# Shaping a nanobody against a DUF6483 family protein

A helical glutamate, hydrogen-bonded to the backbone of a nanobody's CDR2, marks the site examined here on a DUF6483 family protein from Neglectibacter. Every structure described, and every gain, loss or tie, is computed rather than measured.

Target: MNGLLTEDYIIRMIHDMVRLLSKILGKQYEQPYGTYEASEIKHSSGLGFPECLYQLADQGEIGRAEDMLFEELDFSDIENLSIALNFYTYLNTFSDDRLEACSFSRDEVLDGLRDCAEEFGVDTALLDAFHD

Starting nanobody: QVQLQESGGGLVQAGGSLRLSCAASGTILSTYGTGWYRQAPGKERELVAGIFIKGSTYYADSVKSRFTISRDNAKNTVYLQMNSLKPEDTAVYYCAAFKLSGSEPQYWGQGTQVTVSS

Predicted starting complex, target first:
């Protein structure tokens, strides 16, 4: 009933968190040539680890994809953050009905992204802006 | 300096089994994820199964429950056990190694032909 309006708000929070984290990632590397952009999702050949995550999500195994992400990422290597950002941005394109059919939810997308950023050492004060 | 060599391909009747081996040189299995890919005539190369540094595994829908990827780090070898083979499994199978963040594998083997007759 009111889920669409609530979902739009949380969708924007996830998008805004991805944008914040992308800027933090770019600032941390002091890159002379560019920044990370969420728009690069699924532009690759589709033959590596990120594609495995997307394929699992497409198959309805979102929880397993998330478990694999947290198991395999090297949280001491900030470059791995981009894998997480792309994965959660991809999940954020799913409708709430599609997420629920996969035994997942929009709230879990937000929570997973927040938890992942915390594992990389992002200041929790910055992440607290993206609650509820 | 990094080399991957596949073996175990061949001709098999539908319903049969094959086991592919990928011998890796150096520290590749402790440094990279490893996967089996296949390319059928006229088709794009696709990821069939992967095994990542910490042991997570992935299978394409088309091979789930029929194929099993495994790794023996002591022998620097990755295996693909293929059961209940179908004619559509016919392809050149490649072993490859990839960085976690990479969009495609950094190192490829030469490939081994698998042909499944009906």
């Amino acid at each position: 009933m009111n889920g669409l309006l609530t979902e739009d708000y949380i969708i924007r929070m996830i998008h805004d968190m991805v944008r914040l984290l992308s800027k933090i990632l770019g600032k941390q590397y002091e890159q002379p040539y560019g920044t990370y952009e969420a728009s690069e999702i699924k532009h690759s050949s589709g033959l590596g680890f990120p594609e495995c995550l997307y394929q699992l999500a497409d198959q309805g195994e979102i929880g397993r994809a998330e478990d694999m992400l947290f198991e395999e990422l090297d949280f001491s290597d900030i470059e791995n953050l981009s894998i997480a950002l792309n994965f959660y941005t991809y999940l954020n394109t799913f409708s709430d009905d599609r997420l629920e059919a996969c035994s997942f939810s929009r709230d879990e997308v937000l929570d997973g992204l927040r938890d992942c950023a915390e594992e990389f050492g992002v200041d929790t004060a910055l992440l607290d802006a993206f609650h509820d | 300096q990094v080399q991957l060599q596949e073996s175990g391909g061949g001709l098999v009747q539908a319903g049969g089994s094959l086991r592919l081996s990928c011998a890796a040189s150096g520290t590749i299995l402790s440094t990279y994820g490893t996967g089996w890919y296949r390319q059928a005539p006229g088709k794009e190369r696709e990821l069939v199964a992967g095994i990542f540094i910490k042991g997570s595994t992935y299978y394409a829908d088309s091979v789930k429950s029929r194929f099993t990827i495994s790794r023996d780090n002591a022998k620097n070898t990755v295996y693909l056990q293929m059961n209940s083979l179908k004619p559509e499994d016919t392809a050149v199978y490649y072993c490859a190694a990839f960085k976690l963040s990479g969009s495609e594998p950094q190192y490829w083997g030469q490939g081994t032909q698998v042909t499944v007759s009906s």

Numbering is sequential along each chain and follows no antibody scheme. The glutamate is target Glu72. Nearby, binder Phe52 lies against target Phe49, Cys52 and Met68, while CDR3 reaches the target loop around Leu47. Each design changes the binder, starting from the running best.

## Design 1

Tyr58→Ala with Leu100→Phe is predicted to diminish binding sharply. Tyr58 in CDR2 covers target Cys52, Gln55 and Leu56, whereas alanine reaches only Cys52. Binder Lys64 also loses its hydrogen bond to target Gln59. Phe100 in CDR3 keeps leucine's partners, so the missing ring at 58 is the likelier cause, though neither change is isolated.

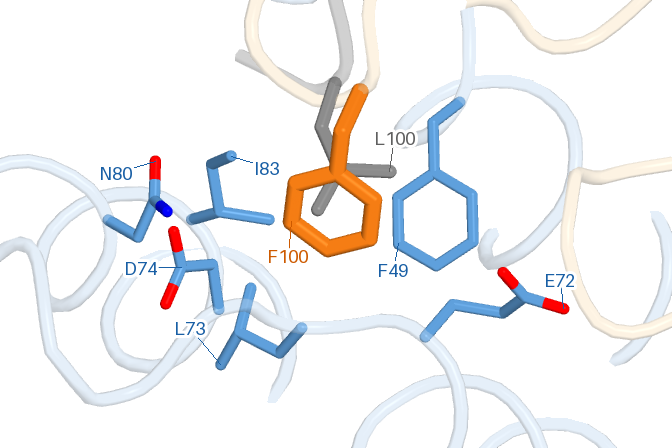
Leu100→Phe near target Phe49, Glu72, Leu73 and Ile83, with the old side chain gray, the new one orange and target residues blue. The close-ups each come from a single predicted structure, whose polar contacts are dashed; a bond that most other predictions lack is treated as absent in the text.

## Design 2

With Tyr58→Phe and Gly102→Ser, computed binding goes up. Phenylalanine keeps tyrosine's packing without the hydroxyl, and Ser102, like glycine, only grazes target Gly48, Phe49 and Pro50. Binder Ser103 gains a backbone hydrogen bond to target Gly48, which may help. Both changes are carried forward.

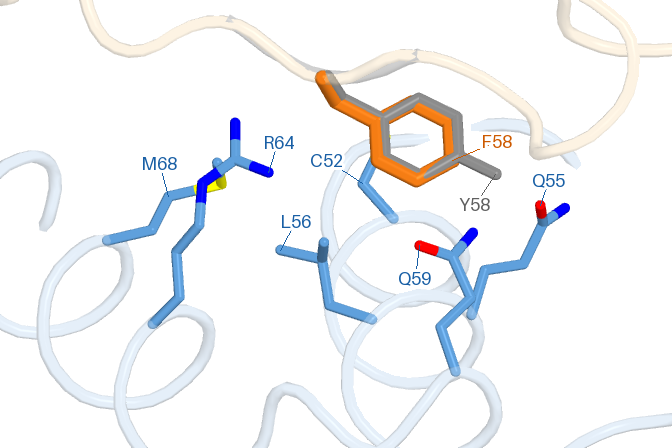
Tyr58→Phe beside target Cys52, Gln55 and Leu56.

## Design 3

Leu100→Ile and Ser103→His leave predicted binding about level. Ile100 stays on target Phe49 but trades Glu72 for Leu73. His103 keeps the backbone bonds, meets target Pro50 and Glu51, and hydrogen-bonds to the latter. The added contacts bring no net benefit, and the running best stands.

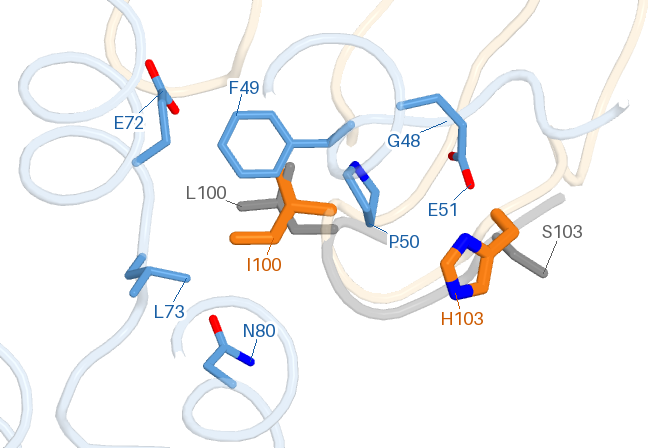
Ser103→His and Leu100→Ile with target Phe49, Pro50, Glu51 and Leu73.

## Design 4

Phe52→Ile with Ser101→Val gives a large predicted loss. Previously, Phe52 rests on target Phe49, Cys52, Met68 and Glu72, and Ser101 on target Ile83. The variant cannot be placed reliably, so its contacts are unknown. Isoleucine may be a poor substitute for the broad, flat ring.

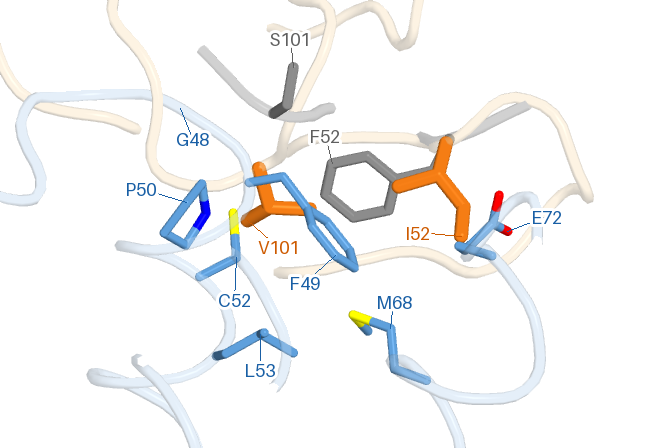
Phe52→Ile and Ser101→Val laid onto the earlier pose, near target Phe49, Cys52 and Met68.

## Design 5

Ile28→Thr, Thr34→Val and Phe58→Tyr make little difference to computed binding and are not retained. Neither CDR1 position, 28 or 34, touches the target consistently, and either ring at 58 covers the same patch. Binder Ser103 loses its bond to target Gly48, suggesting that this bond alone does not explain design 2.

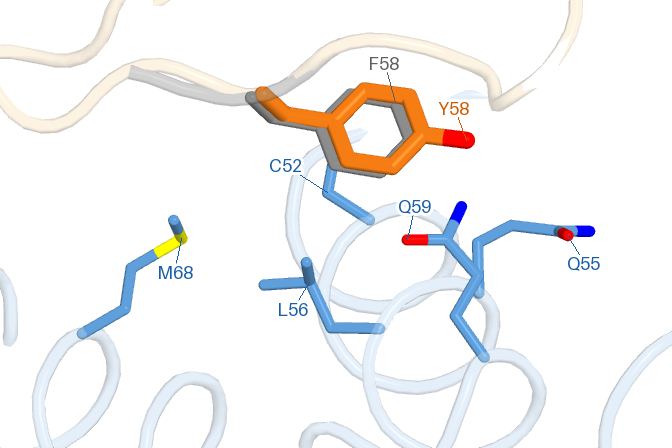
Phe58→Tyr against target Cys52, Gln55 and Leu56.

## Design 6

The design carrying Phe58→Gly, Tyr59→Glu and Glu104→Met is predicted to bind far worse. Gly58 only brushes target Cys52, while positions 59 and 104 have little contact before or after. Binder Phe98 also leaves target Phe49, and the Ser103 bond to target Gly48 disappears. As in design 1, removing the ring at 58 is a plausible cause.

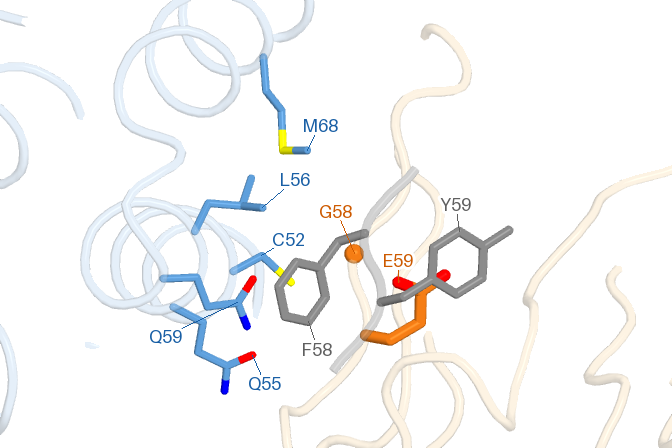
Phe58→Gly and Tyr59→Glu near target Cys52, Gln55, Leu56 and Gln59.

## Design 7

After Phe52→Tyr and Leu100→Arg, computed binding goes down steeply. Tyr52 keeps the same partners, but Arg100 replaces packing against target Phe49 and Glu72 with a hydrogen bond to the Glu72 backbone. Burying a charge or a hydroxyl beside target Phe49 may cost more than that bond repays.

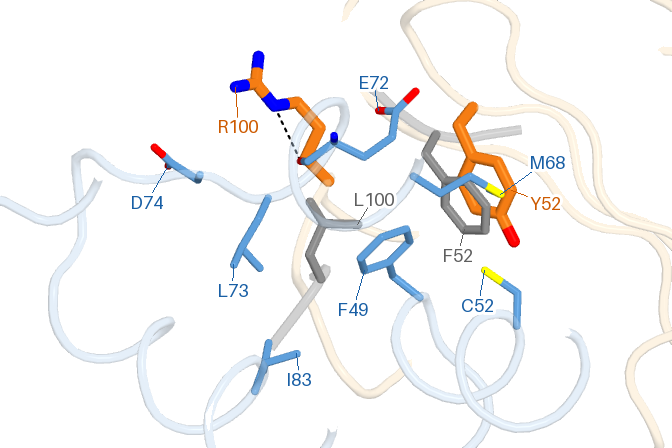
Phe52→Tyr and Leu100→Arg among target Phe49, Cys52, Met68 and Glu72.

## Design 8

Lys54→Tyr, Leu100→Tyr and Ser102→Leu make the nanobody much less likely to bind, by the model. In the running best, Lys54 lies along target Glu71 and Glu72, and Leu100 meets target Phe49. No dependable arrangement emerges for the variant, so crowding or the loss of a favorable charge remains conjecture.

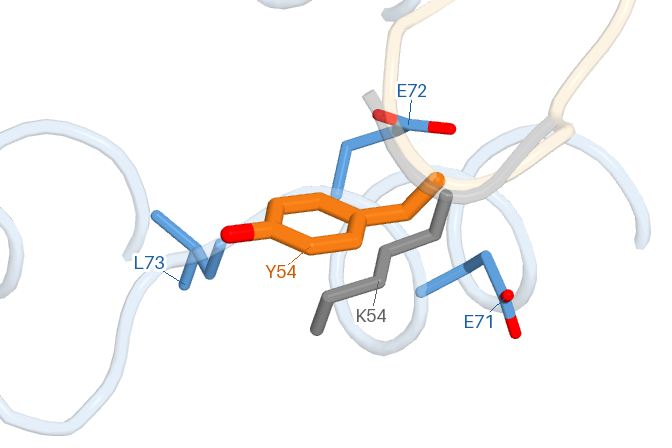
Lys54→Tyr beside target Glu71, Glu72 and Leu73.

## Design 9

Phe98→Leu with Ser103→Ile is predicted to be roughly neutral. Leu98 preserves packing against target Gly48 and Phe49, suggesting that this CDR3 position needs no ring. Ile103 gives up the backbone bonds to target Leu47 and Gly48 without evident net cost. Neither change is kept.

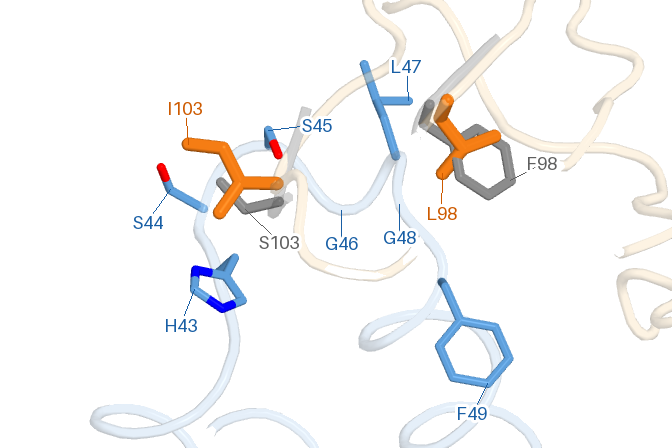
Ser103→Ile and Phe98→Leu along target Ser45, Leu47, Gly48 and Phe49.

## Design 10

Tyr59→Leu, Leu100→Val and Glu104→Trp are together predicted to boost binding. Trp104 lies against target Gly46 and Leu47, which glutamate hardly reaches, and Val100 keeps target Phe49 while exchanging Glu72 for Leu73. Target Gln59 gains a hydrogen bond to the Leu59 backbone and loses one to binder Lys64. The binder's own Leu47, in the framework, now meets target Glu51. Better nonpolar coverage may explain the gain, and all three changes enter the running best.

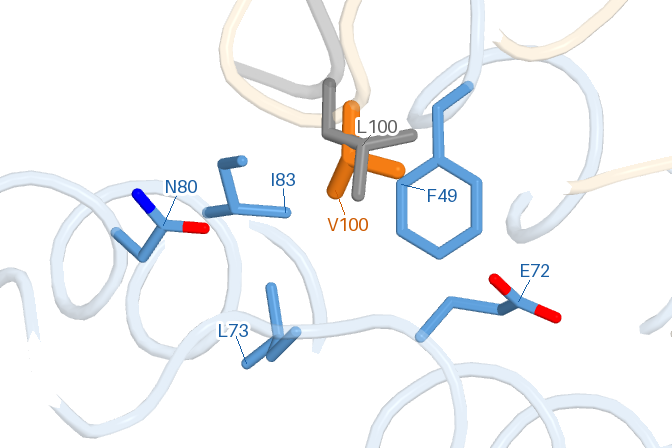
Leu100→Val near target Phe49, Glu72 and Leu73.

## Design 11

Combining Phe52→Asn, Ser101→Phe and Ser103→His produces a large predicted loss. The modelled complex is too uncertain to yield contacts. Since His103 is tolerated in design 3, suspicion falls on the small, polar Asn52 facing a largely hydrophobic patch, or on the bulk added at 101.

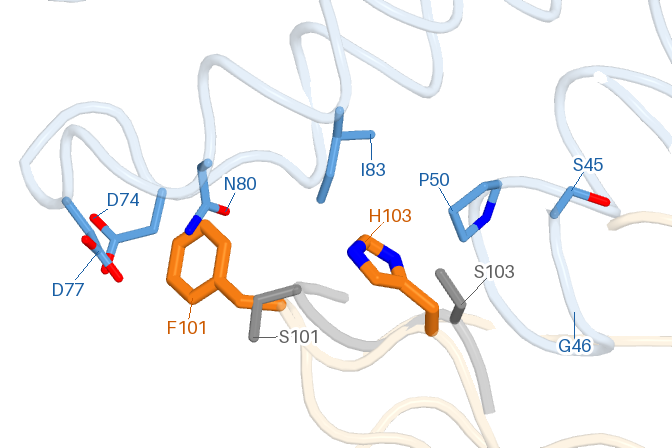
Ser103→His and Ser101→Phe superimposed on the earlier pose, near target Ser45, Pro50, Asn80 and Ile83.

## Design 12

With Ile53→His and Ser101→Tyr, the nanobody is predicted to bind worse. Position 53 loses its backbone hydrogen bond to target Glu72, and binder Leu47 leaves target Glu51. Despite its size, Tyr101 only skims target Asn80 and Ile83, as serine does. Either change could be responsible.

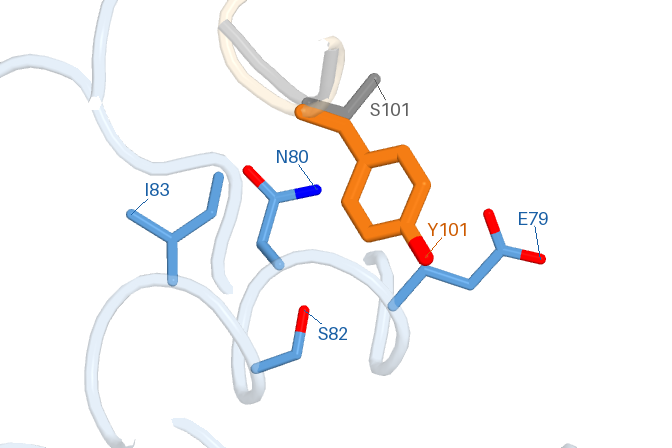
Ser101→Tyr beside target Asn80 and Ile83.

## Design 13

Ile53→Pro with Phe98→Met brings a predicted gain, and both are carried forward. The contacts do not explain it: Pro53 loses the backbone bond to target Glu72, and Met98 keeps target Gly48 but leaves Phe49. Proline may stiffen CDR2 in a useful shape. Losing that same bond therefore seems an incomplete explanation for design 12.

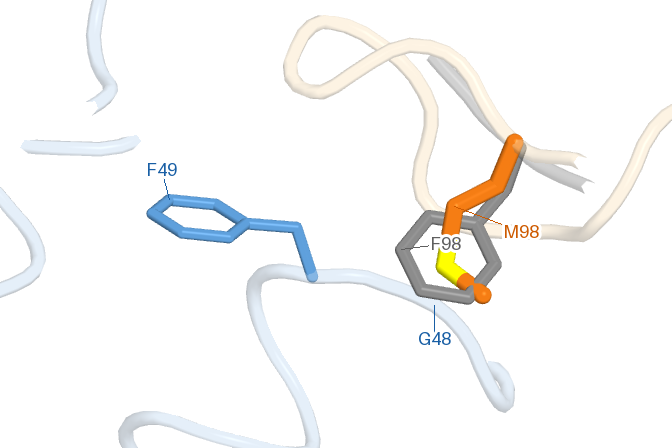
Phe98→Met next to target Gly48 and Phe49.

## Design 14

Phe52→Tyr, Gly55→His and Phe58→Trp are predicted to diminish binding greatly. His55 and Trp58 keep their predecessors' contacts, but Tyr52 loses target Cys52. Binder Leu47, Leu59 and Val100 also lose their respective contacts with target Glu51, Gln59 and Leu73. The larger side chains may push the surfaces out of register.

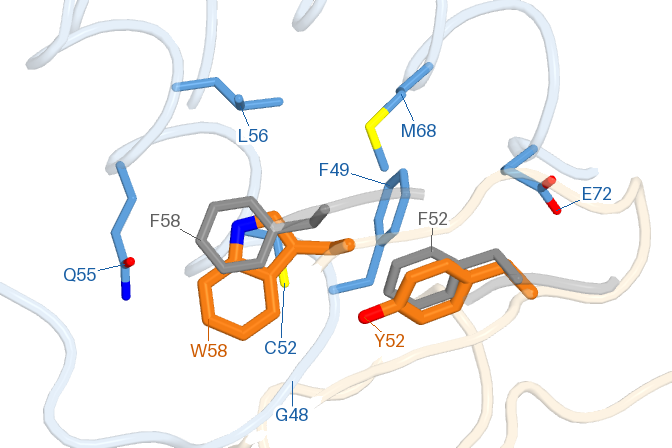
Phe52→Tyr and Phe58→Trp among target Phe49, Cys52, Leu56 and Met68.

## Design 15

Thr57→Ile and Ser103→Ala leave computed binding essentially unchanged and are not adopted. Position 57 still hydrogen-bonds to target Arg64, and 103 to target Leu47 and Gly48. These bonds use the binder's backbone, which probably explains the tolerance of different side chains.

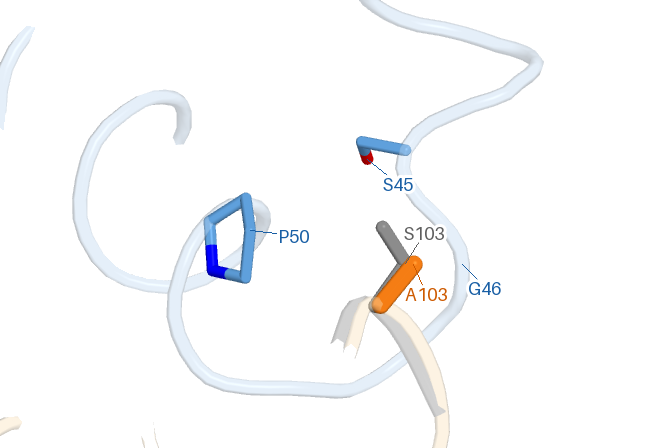
Ser103→Ala near target Ser45, Gly46 and Pro50.

## What the predictions favor

The overall best is design 13, predicted to bind far better than the start, with a confidently modelled interface. It carries Ile53→Pro, Tyr58→Phe, Tyr59→Leu, Phe98→Met, Leu100→Val, Gly102→Ser and Glu104→Trp.

Final nanobody: QVQLQESGGGLVQAGGSLRLSCAASGTILSTYGTGWYRQAPGKERELVAGIFPKGSTFLADSVKSRFTISRDNAKNTVYLQMNSLKPEDTAVYYCAAMKVSSSWPQYWGQGTQVTVSS

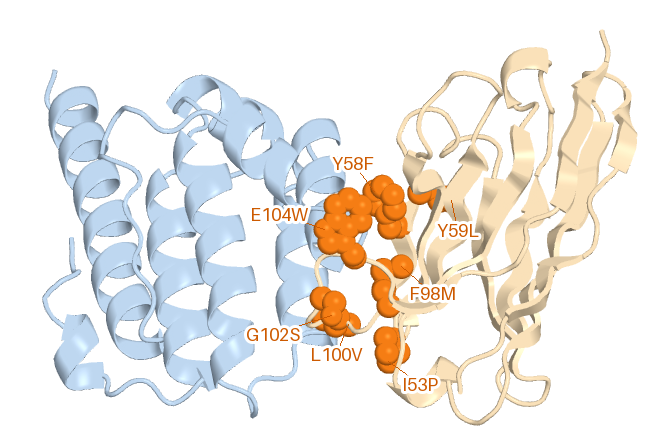
The final complex, with the target pale blue, the binder pale orange and side chains that differ from the start as orange spheres.

The predictions favor an aromatic core in CDR2: Phe52 against target Phe49, Cys52 and Met68, and phenylalanine or tyrosine at 58 over target Cys52, Gln55 and Leu56. Alongside, the backbone of binder residues 54 to 56 holds target Glu72. In CDR3, they favor a modest aliphatic side chain at 100 and accept several nonpolar ones at 98. Trp104 over the target loop, Leu59 and Pro53 each accompany a gain, though only in combination, while 57 and 103 tolerate substitution.

The changes to avoid, on the evidence of combined designs, are replacing Phe52, even with tyrosine, stripping the ring from 58, placing an aromatic or arginine at 100, and enlarging Ser101. Each appears only in designs predicted to bind worse.